Side-chain swaps in a minibinder for a DUF5618 protein

The target is a bacterial DUF5618 domain-containing protein: MQKSKIKSEAIRYFENAKELLSKSPIEDDTYTDIKYVQEACGTAYLAVLKAIDEYLIKNGINTRDLPQSVEGYRDMLKKYLSIYNGKLTREFDKLYKMLHIAGYYRGLLEDVNVLKDAFKAAKTFIEKIK

The starting binder is: SELERYAYEALTSFAERSDVAPDDAAKVRAIVAKNGKGGSISRLSDSDANRLISIAEGNLSPDSREYKKVVAISLYAMDDNAD

Predicted complex (target, then binder):
Amino acid sequence: MQKSKIKSEAIRYFENAKELLSKSPIEDDTYTDIKYVQEACGTAYLAVLKAIDEYLIKNGINTRDLPQSVEGYRDMLKKYLSIYNGKLTREFDKLYKMLHIAGYYRGLLEDVNVLKDAFKAAKTFIEKIK
Amino acid sequence: SELERYAYEALTSFAERSDVAPDDAAKVRAIVAKNGKGGSISRLSDSDANRLISIAEGNLSPDSREYKKVVAISLYAMDDNAD
């Protein structure tokens, strides 16, 4: 059985992000080792990008033509996933702000429930575009 | 979503703090009243989000749990779209 062909790279990245998050202790509904939380948020954002990459490749985009910026990903979502009438682009923007900016770059996320909901949103996005 | 409810609750709690100046607390309550629907906040204008961040910076230590909470939800809810 070829288990690696059952699971996408986006799902693999997402599972790695959850593993990173689990390495931080929790006290009073708060992750106490921010480094693991920042790494987890960055990895979860990469999982979202991998899901978009995999969709684009499946739809004929060459690997060399994949986006290299957040603006590029927005444009590709508008162009190739327009059937969602802009809703998917708005969901991507929220994941970018929450996971990449607030969580990874600024290190602002520490509440267990906030991270649970952010990761759920990332997983839902990934599952939508398979 | 739970994040939208969390944003509503966090901003409401922020306005109730004794270490937030009364005039600033009133501005926070006004923003919550304007944008809260049924106990949740799904989006904030750039102006409202930046005002909340400024109020947090003027009243709370940047190392505090409450500062981080208010700034994170303000960034999350900020609507960058031109509408």

All structures and effects on binding described here are computed predictions, not measurements.

The first candidate combines V70I and V71I in the binder's fourth helix. Val70 has no lasting contact with the target, while Val71 rests against target Leu108. The predicted outcome, compared with the starting design, is a wash. Ile71 still meets Leu108 and Ile70 remains unengaged, so the extra carbons seem to add little. The starting design remains the parent sequence, the one on which new swaps are made.

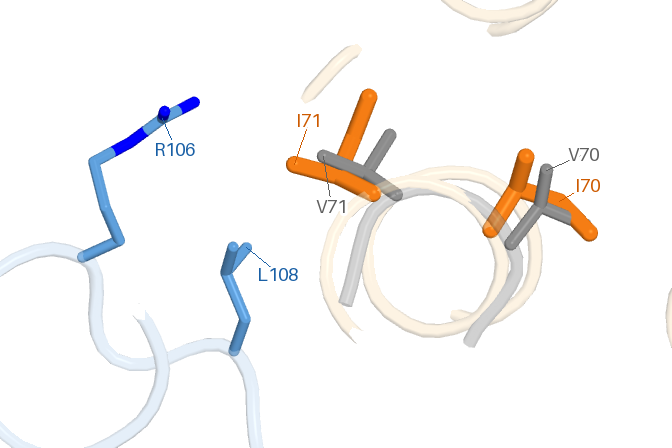
V71I and V70I near target Arg106 and Leu108, with old side chains gray, new ones orange and target residues blue. Each close-up shows one of several predicted models, with close polar atoms joined by dashes; the description keeps to bonds found in a majority of the models.

Next come L3K and R65N. Binder Leu3, in the first helix, lies against target Val114 and Asp117. Binder Arg65, in the fourth, forms a salt bridge with target Asp28 and hydrogen bonds to its backbone and to Thr30. Predicted affinity falls far below that of the parent sequence, and no reliable bound arrangement emerges. Losing either the hydrophobic leucine or the long, charged arginine could be responsible.

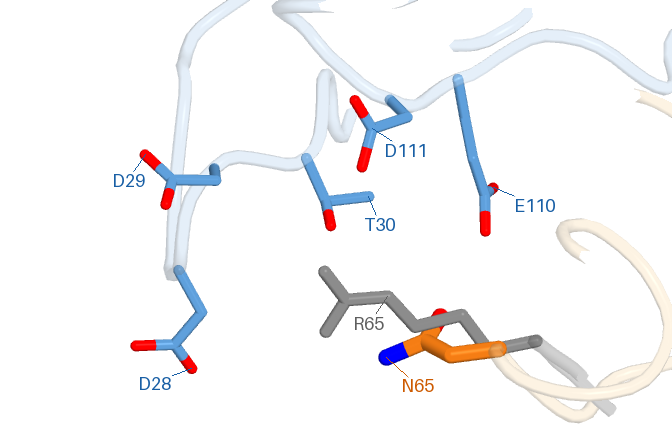
R65N with target Asp28, Thr30, Glu110 and Asp111.

Y6W enlarges a first-helix aromatic residue that leans on target Val114. Its modelled effect on binding is neutral. Tryptophan makes the same contact, suggesting that either ring can cover the valine. The parent sequence keeps tyrosine.

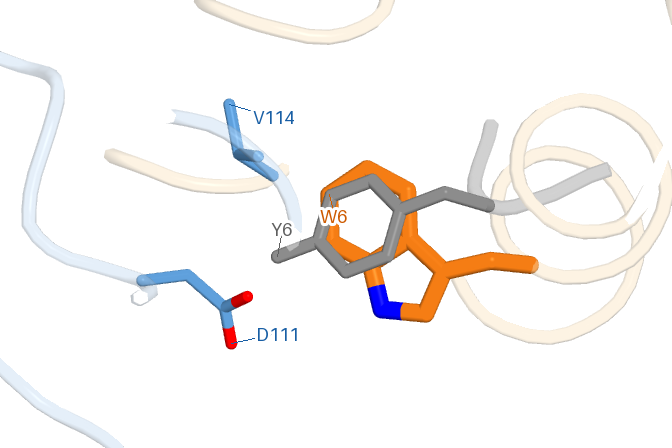
Y6W beside target Asp111 and Val114.

D46E and K69L alter the binder's third and fourth helices, where neither original residue touches the target consistently. The predicted outcome against the parent sequence is a large gain. Glu46 stays out of contact and Leu69 only grazes target Val114, so the contacts hardly explain the result. Removing a charge near that hydrophobic valine may help, but the swaps cannot be credited separately. Both enter the parent sequence.

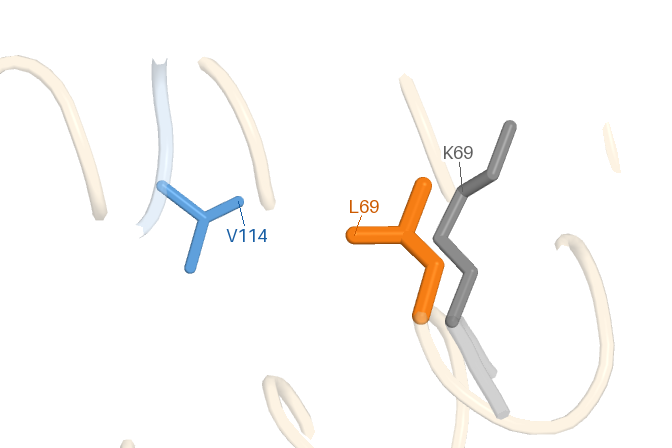
K69L near target Val114.

The following candidate pairs E4Q with A77N. Binder Glu4 forms a salt bridge with target Lys94, and Ala77, in the binder's fourth helix, hydrogen bonds through the backbone to target Arg90. Computed affinity is greatly diminished. Gln4 just brushes Lys94, and Asn77 has no persistent contact. A neutral amide cannot replace the charge pairing, and asparagine may disturb the local backbone, so either swap could be costly.

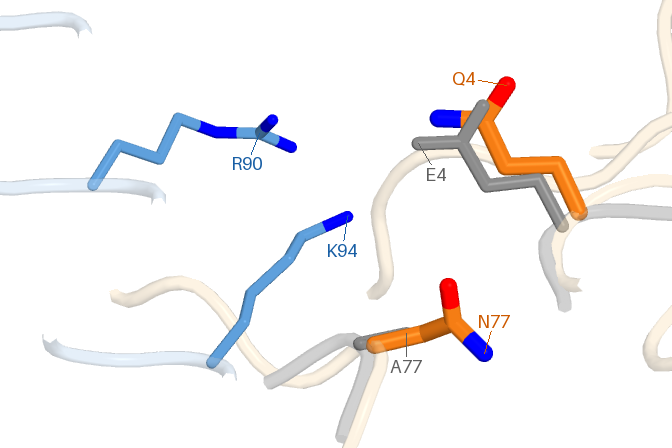
E4Q and A77N with target Arg90 and Lys94.

Consider L3F with D79E. Binder Leu3 now nestles among target Met98, Val114, Asp117 and Ala118, while Asp79, in the binder's tail, lies against target Arg90. The predicted effect is strongly detrimental. Phe3 keeps Val114 and Asp117 but misses Met98 and Ala118, and Glu79 leaves Arg90 for a faint contact with Lys97. Each swap preserves chemical class, which suggests that shape or reach matters at one or both sites.

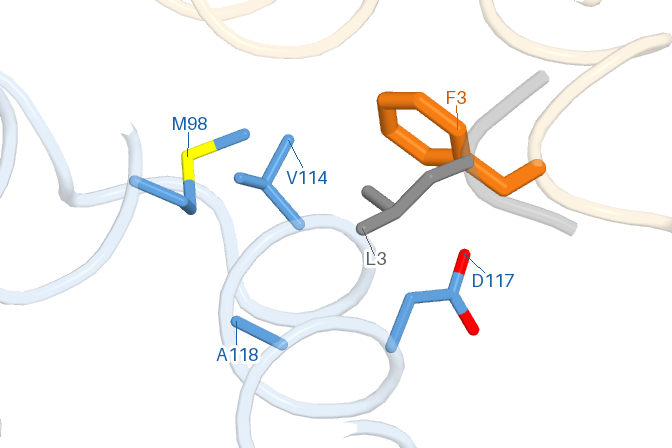
L3F with target Met98, Val114, Asp117 and Ala118.

E2G and D63S each remove a negative charge from the binder. Glu2 sits against target Asp117, whereas Asp63, in a loop, has no regular partner. Relative to the parent sequence, the modelled outcome is a large gain. Gly2 scarcely touches Asp117, Ser63 stays unengaged, and binder Leu75 now reaches target Ala102. Relief of repulsion between Glu2 and Asp117 is a plausible reason, though D63S may contribute. Both swaps are carried forward.

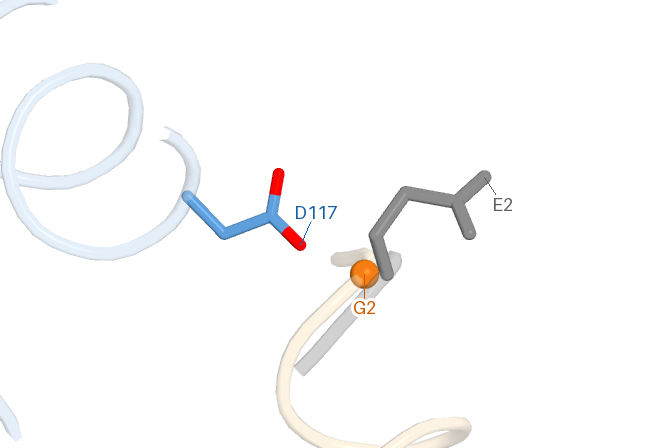
E2G beside target Asp117.

Another candidate joins Y6H and K68L. Binder Tyr6 covers target Val114, and Lys68, in the binder's fourth helix, lies along target Leu108 while pairing its charge with Glu110. Predicted affinity drops steeply, and the model cannot place the binder with confidence. Leucine cannot form the salt bridge, and histidine is smaller and more polar than tyrosine. Either change may matter.

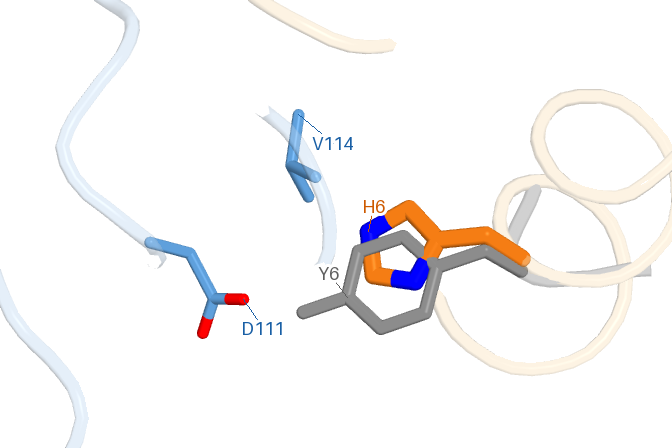
Y6H near target Asp111 and Val114, with the variant laid onto the earlier design's pose.

L75V shortens the fourth-helix residue that contacts target Ala102. Its computed effect on binding is detrimental. Val75 meets target Ile101 instead, while binder Leu3 loses Asp117 and Ala118 and the salt bridge from binder Glu4 to target Lys94 disappears. Although the binder finds other contacts, leucine's reach appears to seat it better. The parent sequence keeps Leu75.

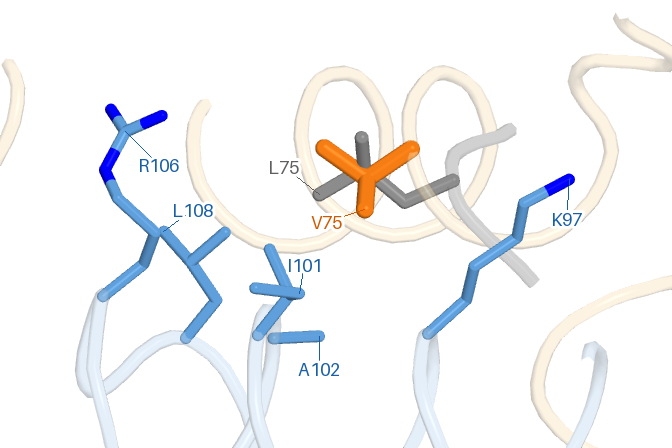
L75V with target Ile101, Ala102 and Leu108.

S42Y is tried together with L75D. Binder Ser42, in a loop, makes backbone hydrogen bonds with target Arg90 and Lys94, and Leu75 touches target Ala102. The predicted outcome against the parent sequence is a large loss. Tyr42 keeps the Lys94 bond, but it and binder Ala77 and Asp79 all lose Arg90. Asp75 makes only glancing contact with target Lys97. A carboxylate probably suits the hydrophobic surface at Ala102 poorly, though the bulky tyrosine may share the blame.

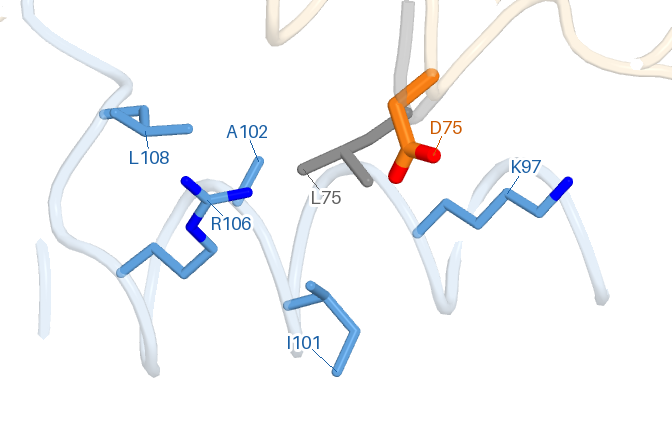
L75D with target Lys97, Ile101 and Ala102.

K68Y and M78Y introduce aromatic rings. Binder Lys68 engages target Leu108 and Glu110, while Met78, just beyond the fourth helix, makes backbone hydrogen bonds with target Arg90 and Lys97. Expected affinity is much diminished, with no dependable model of the complex. Again a swap at position 68 removes the charge facing Glu110, although a ring at 78 might also disturb the tail.

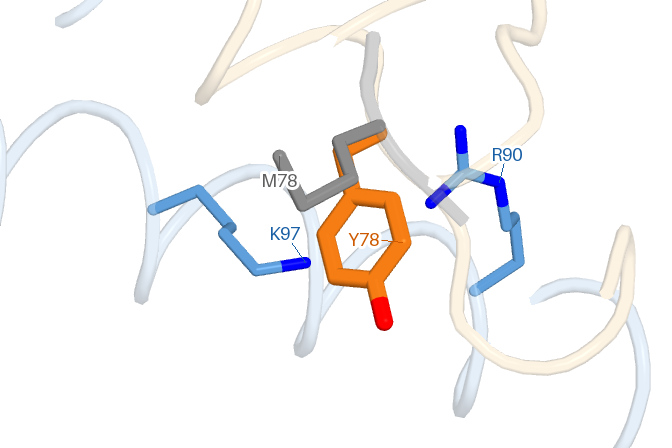
M78Y near target Arg90 and Lys97, with the variant laid onto the earlier design's pose.

The next pair is R43Q and L75A. Binder Arg43, in a loop, skims target Arg90, and Leu75 rests on target Ala102. The predicted effect is strongly detrimental, and the binder's placement becomes uncertain. Since valine at 75 is already unfavorable, the still shorter alanine is a likely contributor. The part played by R43Q is unresolved.

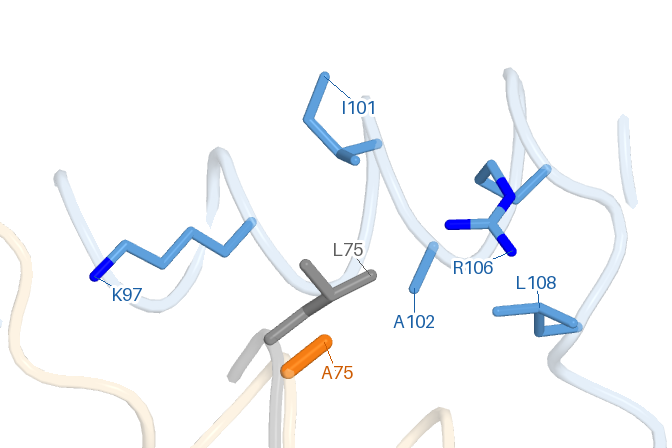
L75A near target Ile101, Ala102 and Leu108.

Y76W changes a fourth-helix ring that lies against target Lys94 and Met98. Compared with the parent sequence, the computed outcome is a wash. Trp76 retains both partners, consistent with a broad aromatic face suiting methionine and the carbon stem of lysine. The larger ring offers no evident advantage, and Tyr76 stays.

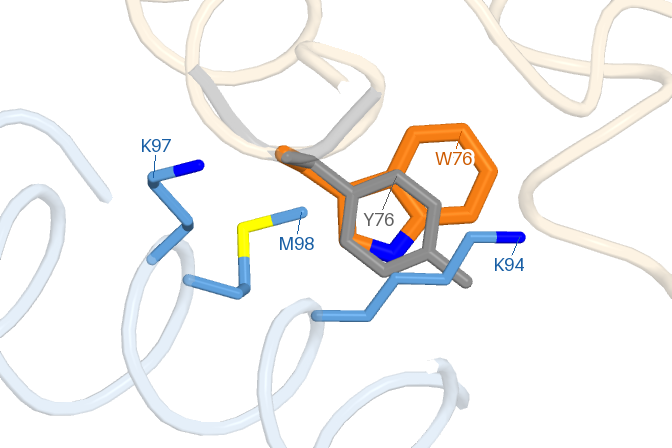
Y76W with target Lys94, Lys97 and Met98.

S42M and L75E revisit binder Ser42, with its backbone bonds to target Arg90 and Lys94, and Leu75, with its contact to target Ala102. Predicted affinity is sharply reduced, and no convincing complex forms in the model. Glutamate has length but puts a charge by a hydrophobic surface, which fits a preference for leucine here. A bulkier residue at 42 remains another explanation.

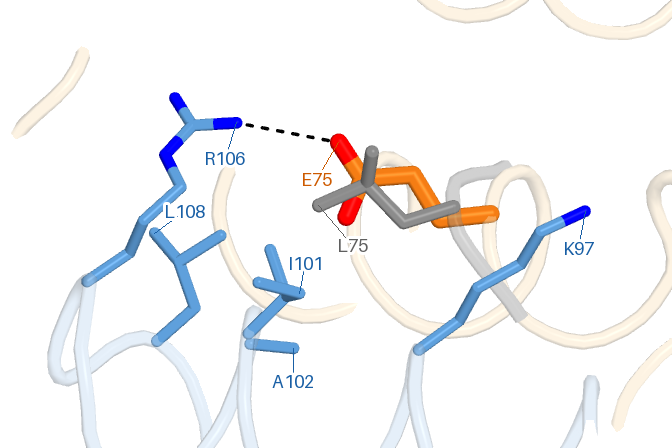
L75E near target Lys97, Ile101 and Ala102.

L3K and L69K replace the binder leucine seated among target Met98, Val114, Asp117 and Ala118, and the one that lightly touches Val114. The modelled effect is strongly detrimental. The binder shifts: Lys3 keeps Val114 and gains a backbone hydrogen bond with Asp117 but loses Met98 and Ala118, and Lys69 makes no lasting contact. Binder Glu4 and Ser42 also lose their bonds to the target. Charged side chains seem ill suited to this patch, though the swaps' separate costs are unknown.

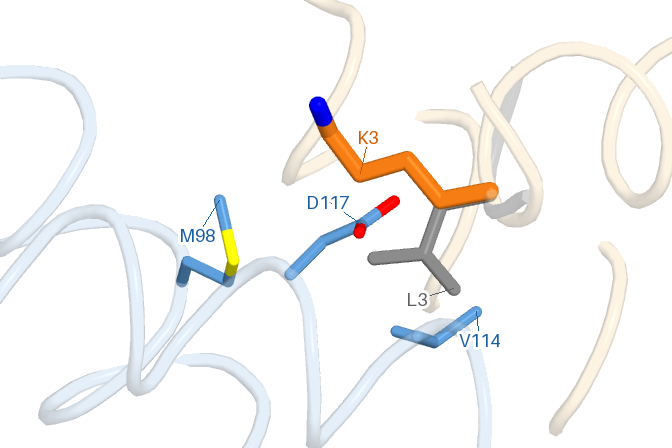
L3K with target Met98, Val114 and Asp117, with the old binder laid onto the new pose.

K68A alone trims the binder lysine that touches target Leu108 and bridges to Glu110. The predicted outcome against the parent sequence is a large loss. Ala68 still contacts Leu108, but the salt bridge is gone. This isolated swap points to the long, positively charged side chain as important, in agreement with the earlier candidates carrying leucine or tyrosine here.

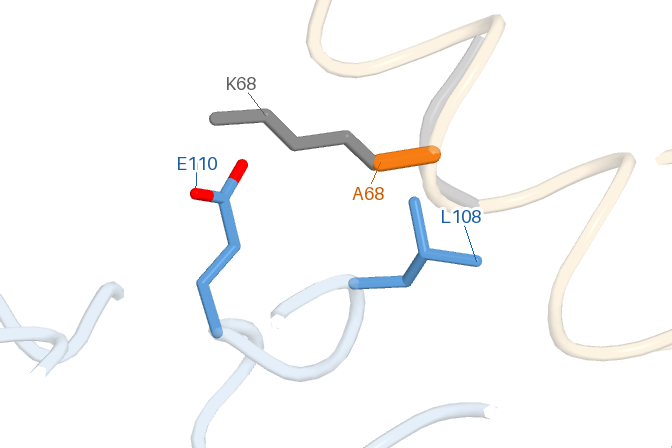
K68A with target Leu108 and Glu110.

L3R and Y6R replace the two first-helix residues that cover target Val114, with Leu3 also touching Met98, Asp117 and Ala118. Computed affinity falls far short of the parent sequence. The binder moves, leaving Arg3 against only Asp117, while Arg6 contacts target Asn113 and forms a salt bridge with Asp117. Neither covers Val114, and binder Glu4 and Tyr76 lose target Lys94. The new charge pair apparently cannot repay the lost packing.

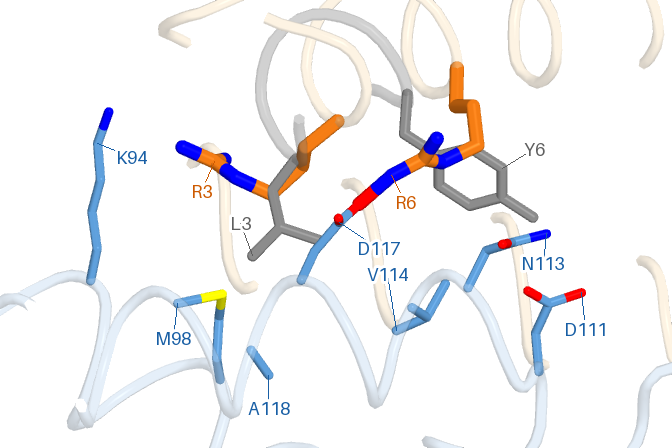
L3R and Y6R with target Met98, Asn113, Val114 and Asp117.

L3M and Y6W change the same binder residues, Leu3 in its Met98–Ala118 contact patch on the target and Tyr6 over target Val114. The predicted effect is strongly detrimental. Trp6 keeps Val114, but Met3 lacks Met98 and Ala118, and binder Ser42, Ala77 and Asp79 lose target Arg90. Because Y6W is neutral in an earlier background, suspicion falls on L3M, whose unbranched chain may fit less well. The combination could also be responsible.

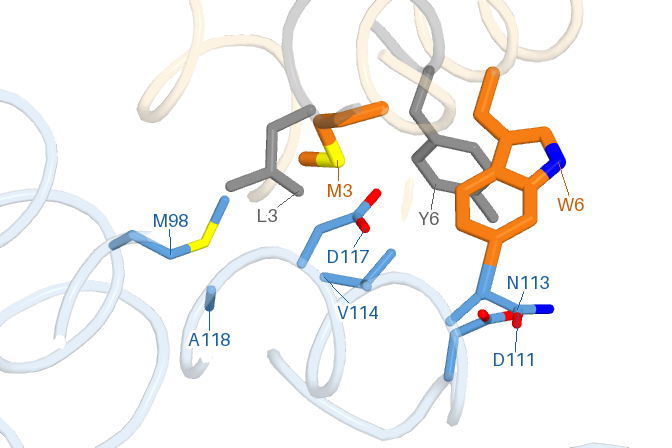
L3M and Y6W with target Met98, Val114, Asp117 and Ala118.

I73F places a ring at a fourth-helix position where isoleucine has no consistent target contact. The predicted outcome against the parent sequence is a gain. Phe73 packs against target Met98 and Val114, taking over both from binder Leu3, which retains Asp117 and Ala118. The ring probably reaches and covers this hydrophobic surface better than isoleucine can. The swap is kept.

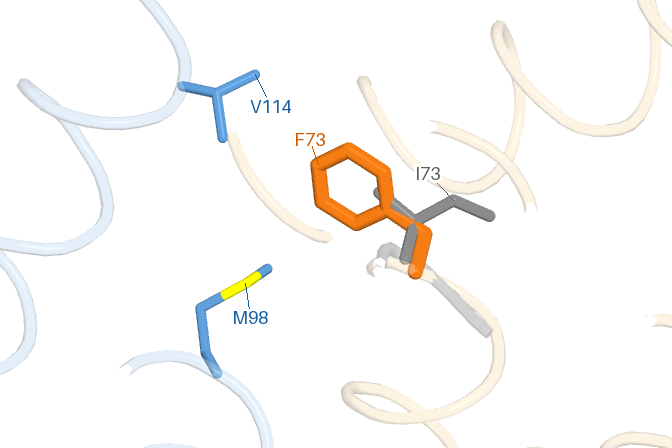
I73F with target Met98 and Val114.

This makes the best design overall, predicted to bind far better than the start and with a confidently modelled interface. It carries E2G, D46E, D63S, K69L and I73F: SGLERYAYEALTSFAERSDVAPDDAAKVRAIVAKNGKGGSISRLSESDANRLISIAEGNLSPSSREYKLVVAFSLYAMDDNAD

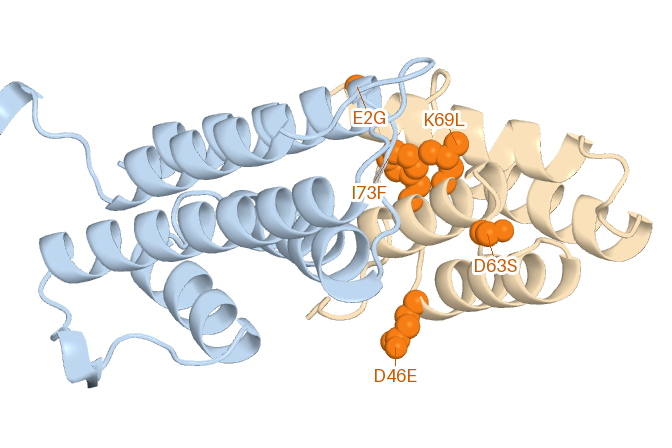
The whole final complex, with the target pale blue, the binder pale orange and side chains that differ from the start shown as orange spheres.

For this target, the predictions favor hydrophobic cover over Met98 and Val114, supplied by binder Phe73, Tyr6 and Tyr76, with Leu3 alongside at target Asp117 and Ala118. Tryptophan is tolerated singly at binder position 6 or 76 without evident benefit. Binder Val71 and Ala72 rest on target Leu108. Leucine is preferred at binder position 75, although its contact with target Ala102 is not evident in the final model.

Around that packing, the predictions favor complementary charges. Binder Lys68 facing target Glu110 has the most direct support. The final model also pairs binder Glu4 with target Lys94, binder Arg65 with target Asp111 and binder Asp80 with target Lys97. Backbone hydrogen bonds from binder Ser42, Ala77 and Met78 engage the target's Arg90–Lys97 region.

The predictions argue against shortening binder Leu75 or removing Lys68. On evidence from paired swaps only, they also discourage replacing Leu3, putting charges at binder positions 6, 69 or 75, adding bulk at 42, 77 or 78, and leaving an acidic residue at position 2 beside target Asp117.